# Designing a minibinder against a bacterial SinR-like protein

A histidine sits at the heart of this site on the target, a bacterial SinR-like protein. It lies in a loop just past a pair of tryptophans, and the starting 93-residue minibinder hydrogen bonds with it from both its second and third helices.

Target sequence: MRKAYAINYDLSAPNRDYAGLYEAIKSYPGWWHYLESTWLIAADSTPSQIWEKLKPHIDDNDSLLIIEVRNNVSGWLPKKAWEWIRKNVPD

Starting binder: SKEQEKLIKEALSKMNEKEKAAFYKAKHRLEEFAYSNEAQELTEEEQKKAKLKIIVKAAKEHGIKDPKIFAKFAKALGLDDPELVKKYAKYLQ

Every structure here, and every gain, loss or tie, comes from computation and has not been measured. Each variant is built on the best design so far, which I'll call the baseline.

## 1. Y35E and N37A

Binder Y35, in helix 2, rests against target Y22, E23, K26 and W39. Binder N37, in helix 3, lies along target W31 through Y34 and hydrogen bonds to the backbone of H33.

The variant is predicted to bind worse and is dropped. It cannot be placed reliably on the target. Adding charge beside aromatic rings could hurt, as could removing the asparagine's amide, but the pair does not separate these effects.

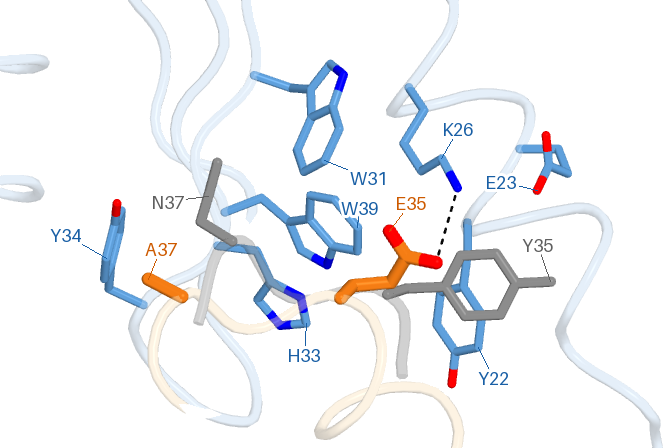
Binder mutations Y35E and N37A, with old side chains in gray, new ones in orange, and target residues including Y22, H33 and W39 in blue. These views use one predicted model apiece and draw its polar contacts as dashes; only those that persist from model to model count as bonds in the text.

## 2. H28Y

In helix 2, binder H28 leans against L11 in a target loop.

With tyrosine here, the design is predicted to bind better and becomes the baseline. Y28 keeps the contact with target L11, reaches E36 and hydrogen bonds to S37. Binder E32 also gains a hydrogen bond to the target's S37 backbone. The longer, hydroxyl-tipped side chain probably spans a gap that histidine cannot.

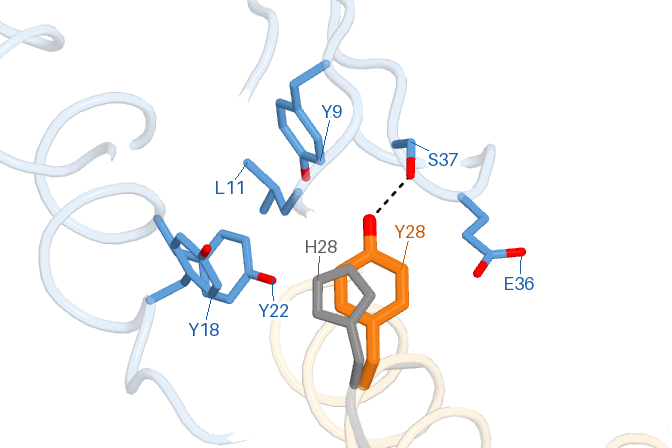
Binder mutation H28Y near target L11, E36 and S37.

## 3. Y35D and N37Q

Binder Y35 covers the patch around target Y22 and W39, while binder N37 holds the target's H33 backbone.

Predicted binding is much worse, and the baseline stays. No dependable bound arrangement emerges. Aspartate may be too short and too charged for the aromatic patch, and glutamine's extra methylene may push its amide out of register.

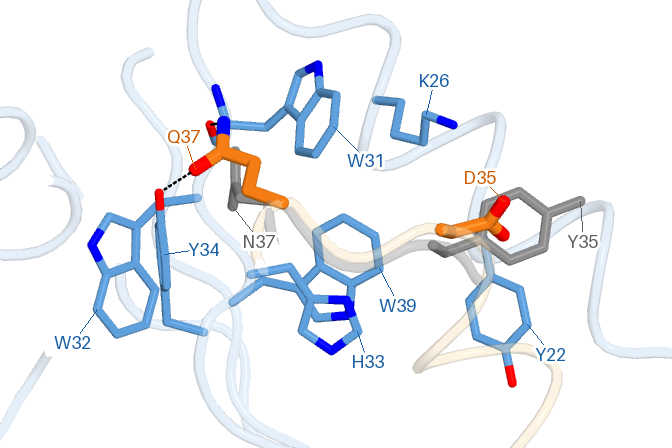
Binder mutations Y35D and N37Q with target Y22, W31, H33 and W39.

## 4. K27N and E32M

Binder K27 only grazes target N15. Binder E32 is far more involved, hydrogen bonding to target Y9, Y22 and H33 and to the backbone of S37.

This pair is predicted to bind much worse and is discarded. Its position on the target is uncertain, but methionine cannot stand in for a carboxylate surrounded by hydrogen bond donors. That makes E32M the likelier cause, although K27N is not tested alone.

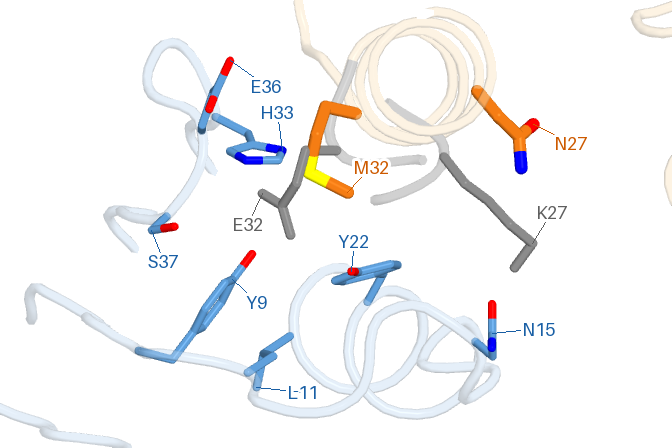
Binder mutations K27N and E32M with target Y9, N15, Y22 and H33.

## 5. N37R and Q40V

Both mutations fall in binder helix 3. N37 bonds to the target's H33 backbone amid W31, W32 and Y34, and binder Q40 lies against target W31.

The result is a large drop in predicted binding, with no trustworthy complex to inspect, so neither mutation is kept. Arginine is plausibly too long for a position so close to the target's main chain. Valine's share of the loss is unknown.

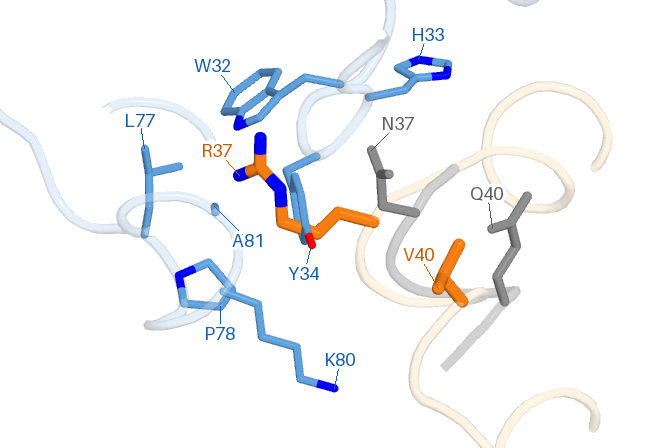
Binder mutations N37R and Q40V, overlaid on the baseline's pose, with target W32, H33, Y34 and P78.

## 6. R29K

Binder R29, in helix 2, forms a salt bridge with target E36. Lysine carries the same charge on a shorter side chain.

The variant is predicted to bind much worse and is rejected. It has no well-defined placement. Lysine differs from arginine in reach and hydrogen bond geometry, but the contacts do not explain a loss this large.

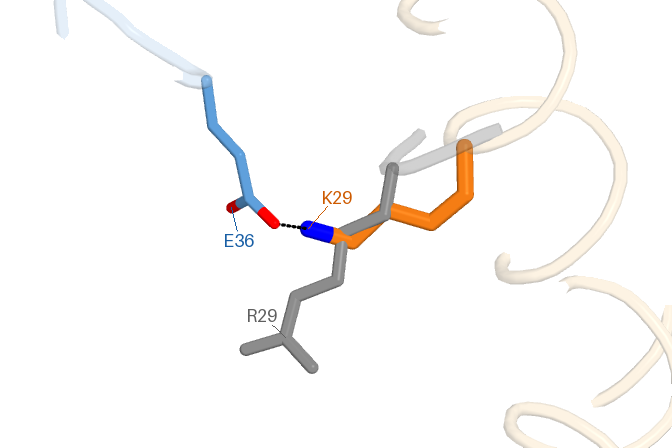
Binder mutation R29K beside target E36.

## 7. E31V and E41F

Binder E31, in helix 2, brushes target Y22. Binder E41, in helix 3, hydrogen bonds to target Y34.

The new design is predicted to bind better, and both mutations enter the baseline. V31 now sits against target Y22, F41 gives up the hydrogen bond and lies against target K80, and binder Y24 gains a hydrogen bond to target N15. Nonpolar groups may suit the tyrosine ring and the lysine's hydrocarbon stem, though neither mutation can be credited alone.

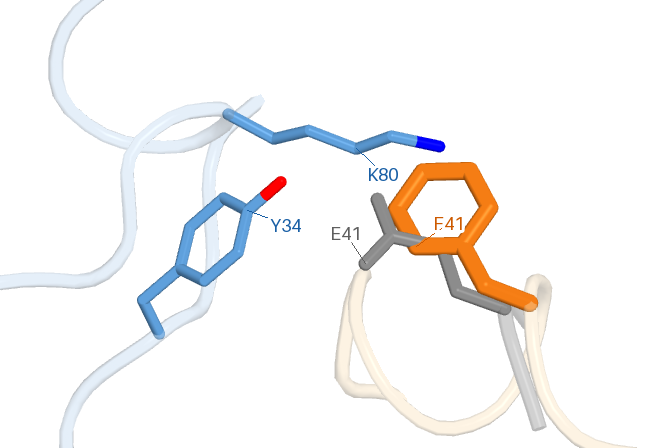
Binder mutation E41F with target Y34 and K80.

## 8. E32D

Binder E32 links target Y9, Y22, H33 and the S37 backbone. Aspartate offers the same carboxylate, one methylene closer to the helix.

Predicted binding gets worse, so glutamate stays. D32 still bonds to target H33 and touches E36, but the hydrogen bonds to Y9, Y22 and S37 disappear, as does the one from binder Y24 to target N15. This suggests that the position needs reach as well as charge.

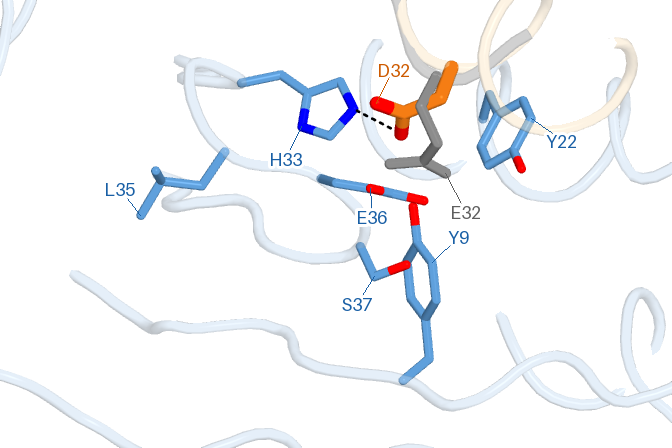
Binder mutation E32D among target Y9, Y22, H33 and S37.

## 9. K27R and R29S

Binder K27 makes only glancing contact with target P14, and binder R29 is salt-bridged to target E36.

This variant is predicted to bind better and takes over as the baseline. R27 stays at the fringe, near target P14 and N15. Target E36 now has a hydrogen bond from binder S29, a salt bridge with binder K25 and contact with binder E32. Binder Y24 loses its hydrogen bond to target N15.

A small serine may let its neighbors gather around the target's glutamate, though R27 could also contribute. Evidently arginine is not essential at position 29, which leaves the lysine result unexplained.

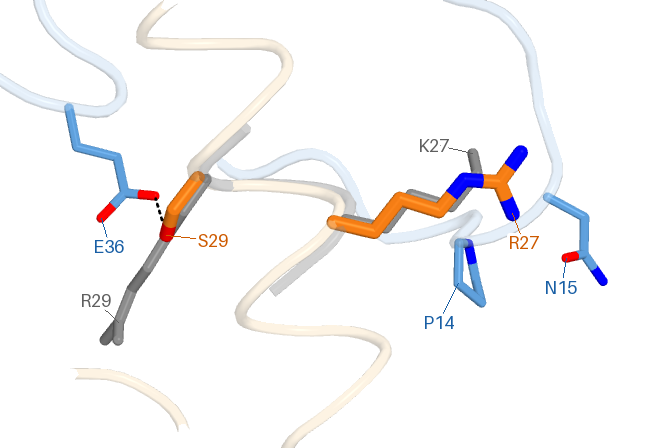
Binder mutations K27R and R29S with target P14, N15 and E36.

## 10. E32D and Y35D

Binder E32 maintains its network with target Y9, Y22, H33 and S37, and binder Y35 rests on target Y22 and W39.

The double aspartate is predicted to bind much worse and is set aside, with no reliable docked structure. E32D alone gives a smaller loss on the previous baseline, so placing a charge on the aromatic patch probably adds to the damage.

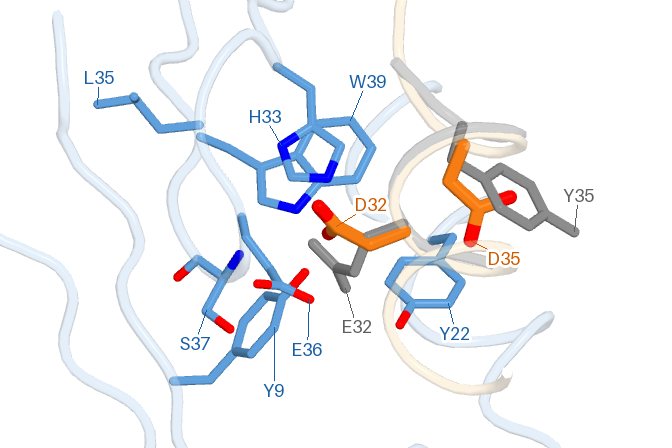
Binder mutations E32D and Y35D, superimposed on the baseline's pose, with target Y9, Y22, H33 and W39.

## 11. N37I

Binder N37 nestles against target W31, W32 and Y34, and both its main chain and its side chain hydrogen bond to the H33 backbone. Isoleucine is similar in size but branched and nonpolar.

This single mutation makes predicted binding much worse and is not kept. The binding mode becomes uncertain. Despite the aromatic surroundings, the position seems to need a polar partner for the target's backbone, and branching may also disturb the main-chain pairing.

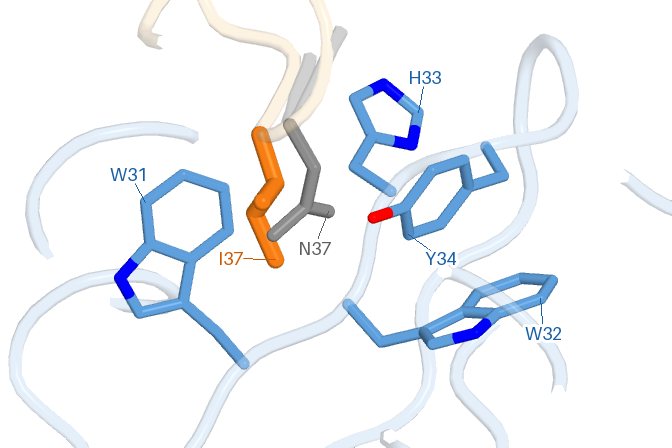
Binder mutation N37I, laid onto the baseline's pose, beside target W31, W32, H33 and Y34.

## 12. S29R and F41D

Binder S29 hydrogen bonds to target E36, and binder F41 lies against target K80. Each replacement is opposite in charge to its target neighbor.

The variant is predicted to bind worse, leaving the baseline unchanged. Both salt bridges form, but binder K25 and E32 lose their contacts with target E36. Arginine may displace those neighbors, and an ion pair, which must compete with water, may be worth less than the phenylalanine contact.

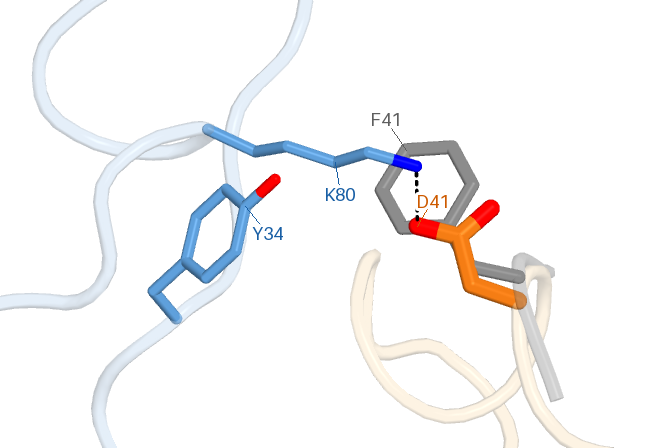
Binder mutation F41D with target Y34 and K80.

## 13. R27T and N37E

Binder R27 skims target P14 and N15, whereas binder N37 is fastened to the target's H33 backbone.

Predicted binding falls sharply and the pair is dropped. Without a credible complex, I can only infer that N37E matters more. Glutamate is longer than asparagine and lacks its side-chain hydrogen bond donor.

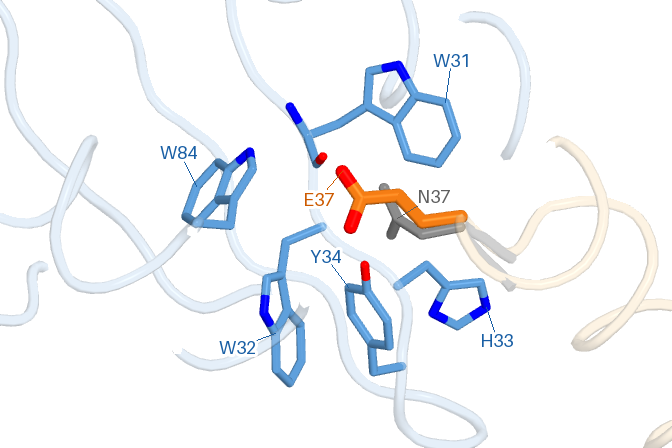
Binder mutation N37E, placed on the baseline's pose, with target W31, W32, H33, Y34 and W84.

## 14. E32H and F41L

Binder E32 engages target Y9, Y22, H33 and S37, while binder F41 contacts target K80.

The design is predicted to bind much worse and goes no further. Its orientation on the target is unresolved. Leucine preserves the nonpolar character at position 41, so suspicion falls mainly on histidine, which has neither the charge nor the shape of glutamate.

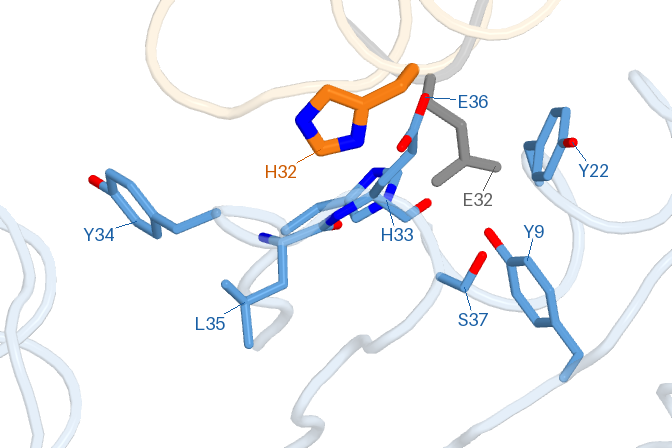
Binder mutation E32H among target Y9, Y22, H33 and S37.

## 15. N37P and Q40M

Binder N37 pairs main chain to main chain with target H33, and binder Q40 touches target W31.

Modelled binding is much worse, no convincing placement is found, and the baseline holds. Proline has neither a backbone NH nor a side-chain amide, so it probably breaks the link to target H33. Methionine's own effect cannot be read from this pair.

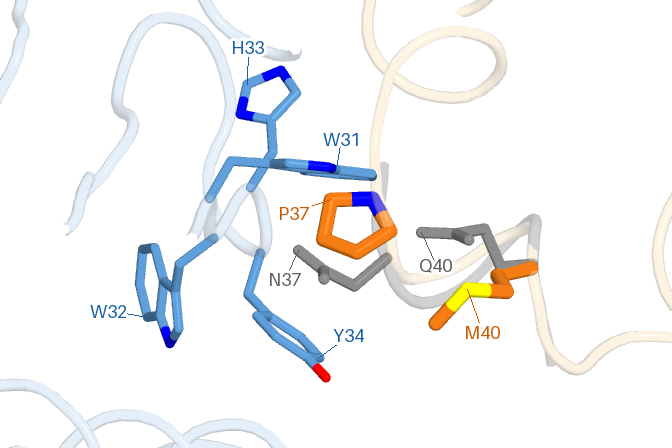
Binder mutations N37P and Q40M, overlaid on the baseline's pose, with target W31, W32, H33 and Y34.

## 16. Y24G and Y35V

Both tyrosines belong to binder helix 2. Y24 sits against target P14, and Y35 against target Y22 and W39.

The variant is predicted to bind about as well as the baseline and is not adopted. V35 keeps the contacts with target Y22 and W39 and adds a backbone hydrogen bond to K26. G24 hardly reaches target N15, but binder Y28 takes over at target P14, and binder S36 meets target H33. Neither tyrosine ring appears essential, perhaps because valine is still nonpolar and the neighbors compensate.

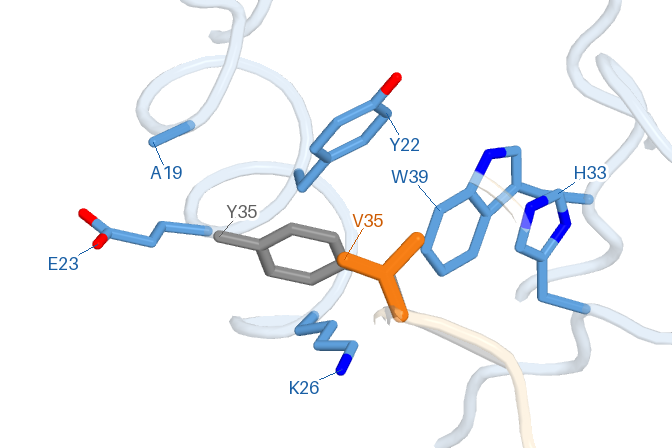
Binder mutation Y35V with target Y22, K26, H33 and W39.

## 17. K51R

Binder K51, in helix 4, has no lasting contact with the target.

Predicted binding is essentially unchanged, and lysine stays. Arginine finds no steady partner either, as one might expect of a conservative swap outside the interface.

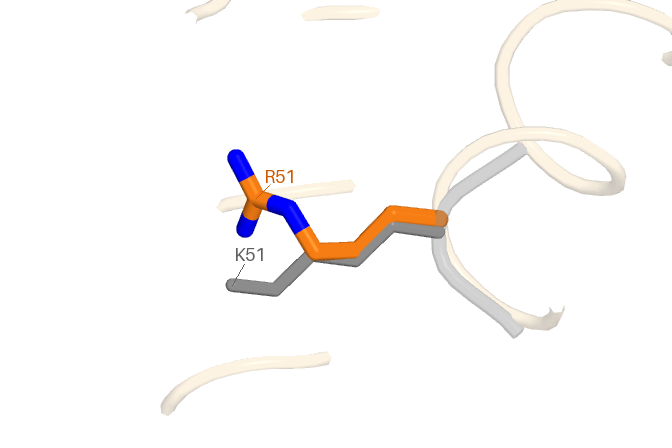
Binder mutation K51R, with no target residue close enough to draw.

## The final design

The best design is variant 9, which carries K27R, H28Y, R29S, E31V and E41F. It is predicted to bind much better than the starting binder, and its interface is modelled with confidence.

Final binder: SKEQEKLIKEALSKMNEKEKAAFYKARYSLVEFAYSNEAQFLTEEEQKKAKLKIIVKAAKEHGIKDPKIFAKFAKALGLDDPELVKKYAKYLQ

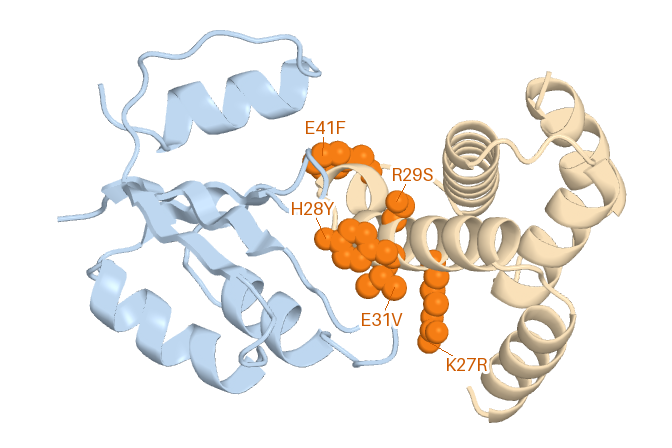
The final complex, with the target in pale blue, the binder in pale orange, and side chains that differ from the start as orange spheres.

## What this target wants

The predictions favor an interface built on binder E32 and N37. Position 32 wants a glutamate, long enough to join target Y9, Y22, H33 and the S37 backbone. Position 37 wants an asparagine set against the target's H33 backbone. Every variant that alters either is predicted to bind worse, including a single mutation at each.

Around these anchors, the predictions favor tyrosine at binder position 28 to reach target S37, and an uncharged side chain such as tyrosine or valine at 35 to cover target Y22 and W39. Binder V31 and F41 are favored as a pair, giving nonpolar contact with target Y22 and K80. Binder S29, introduced alongside R27, shares target E36 with binder K25.

The changes to avoid, by the same predictions, are shortening or neutralizing E32, replacing N37, putting lysine at 29 and, probably, putting an acid at 35. They also caution against trading existing contacts for salt bridges at 29 and 41, where the bridges form and predicted binding still declines.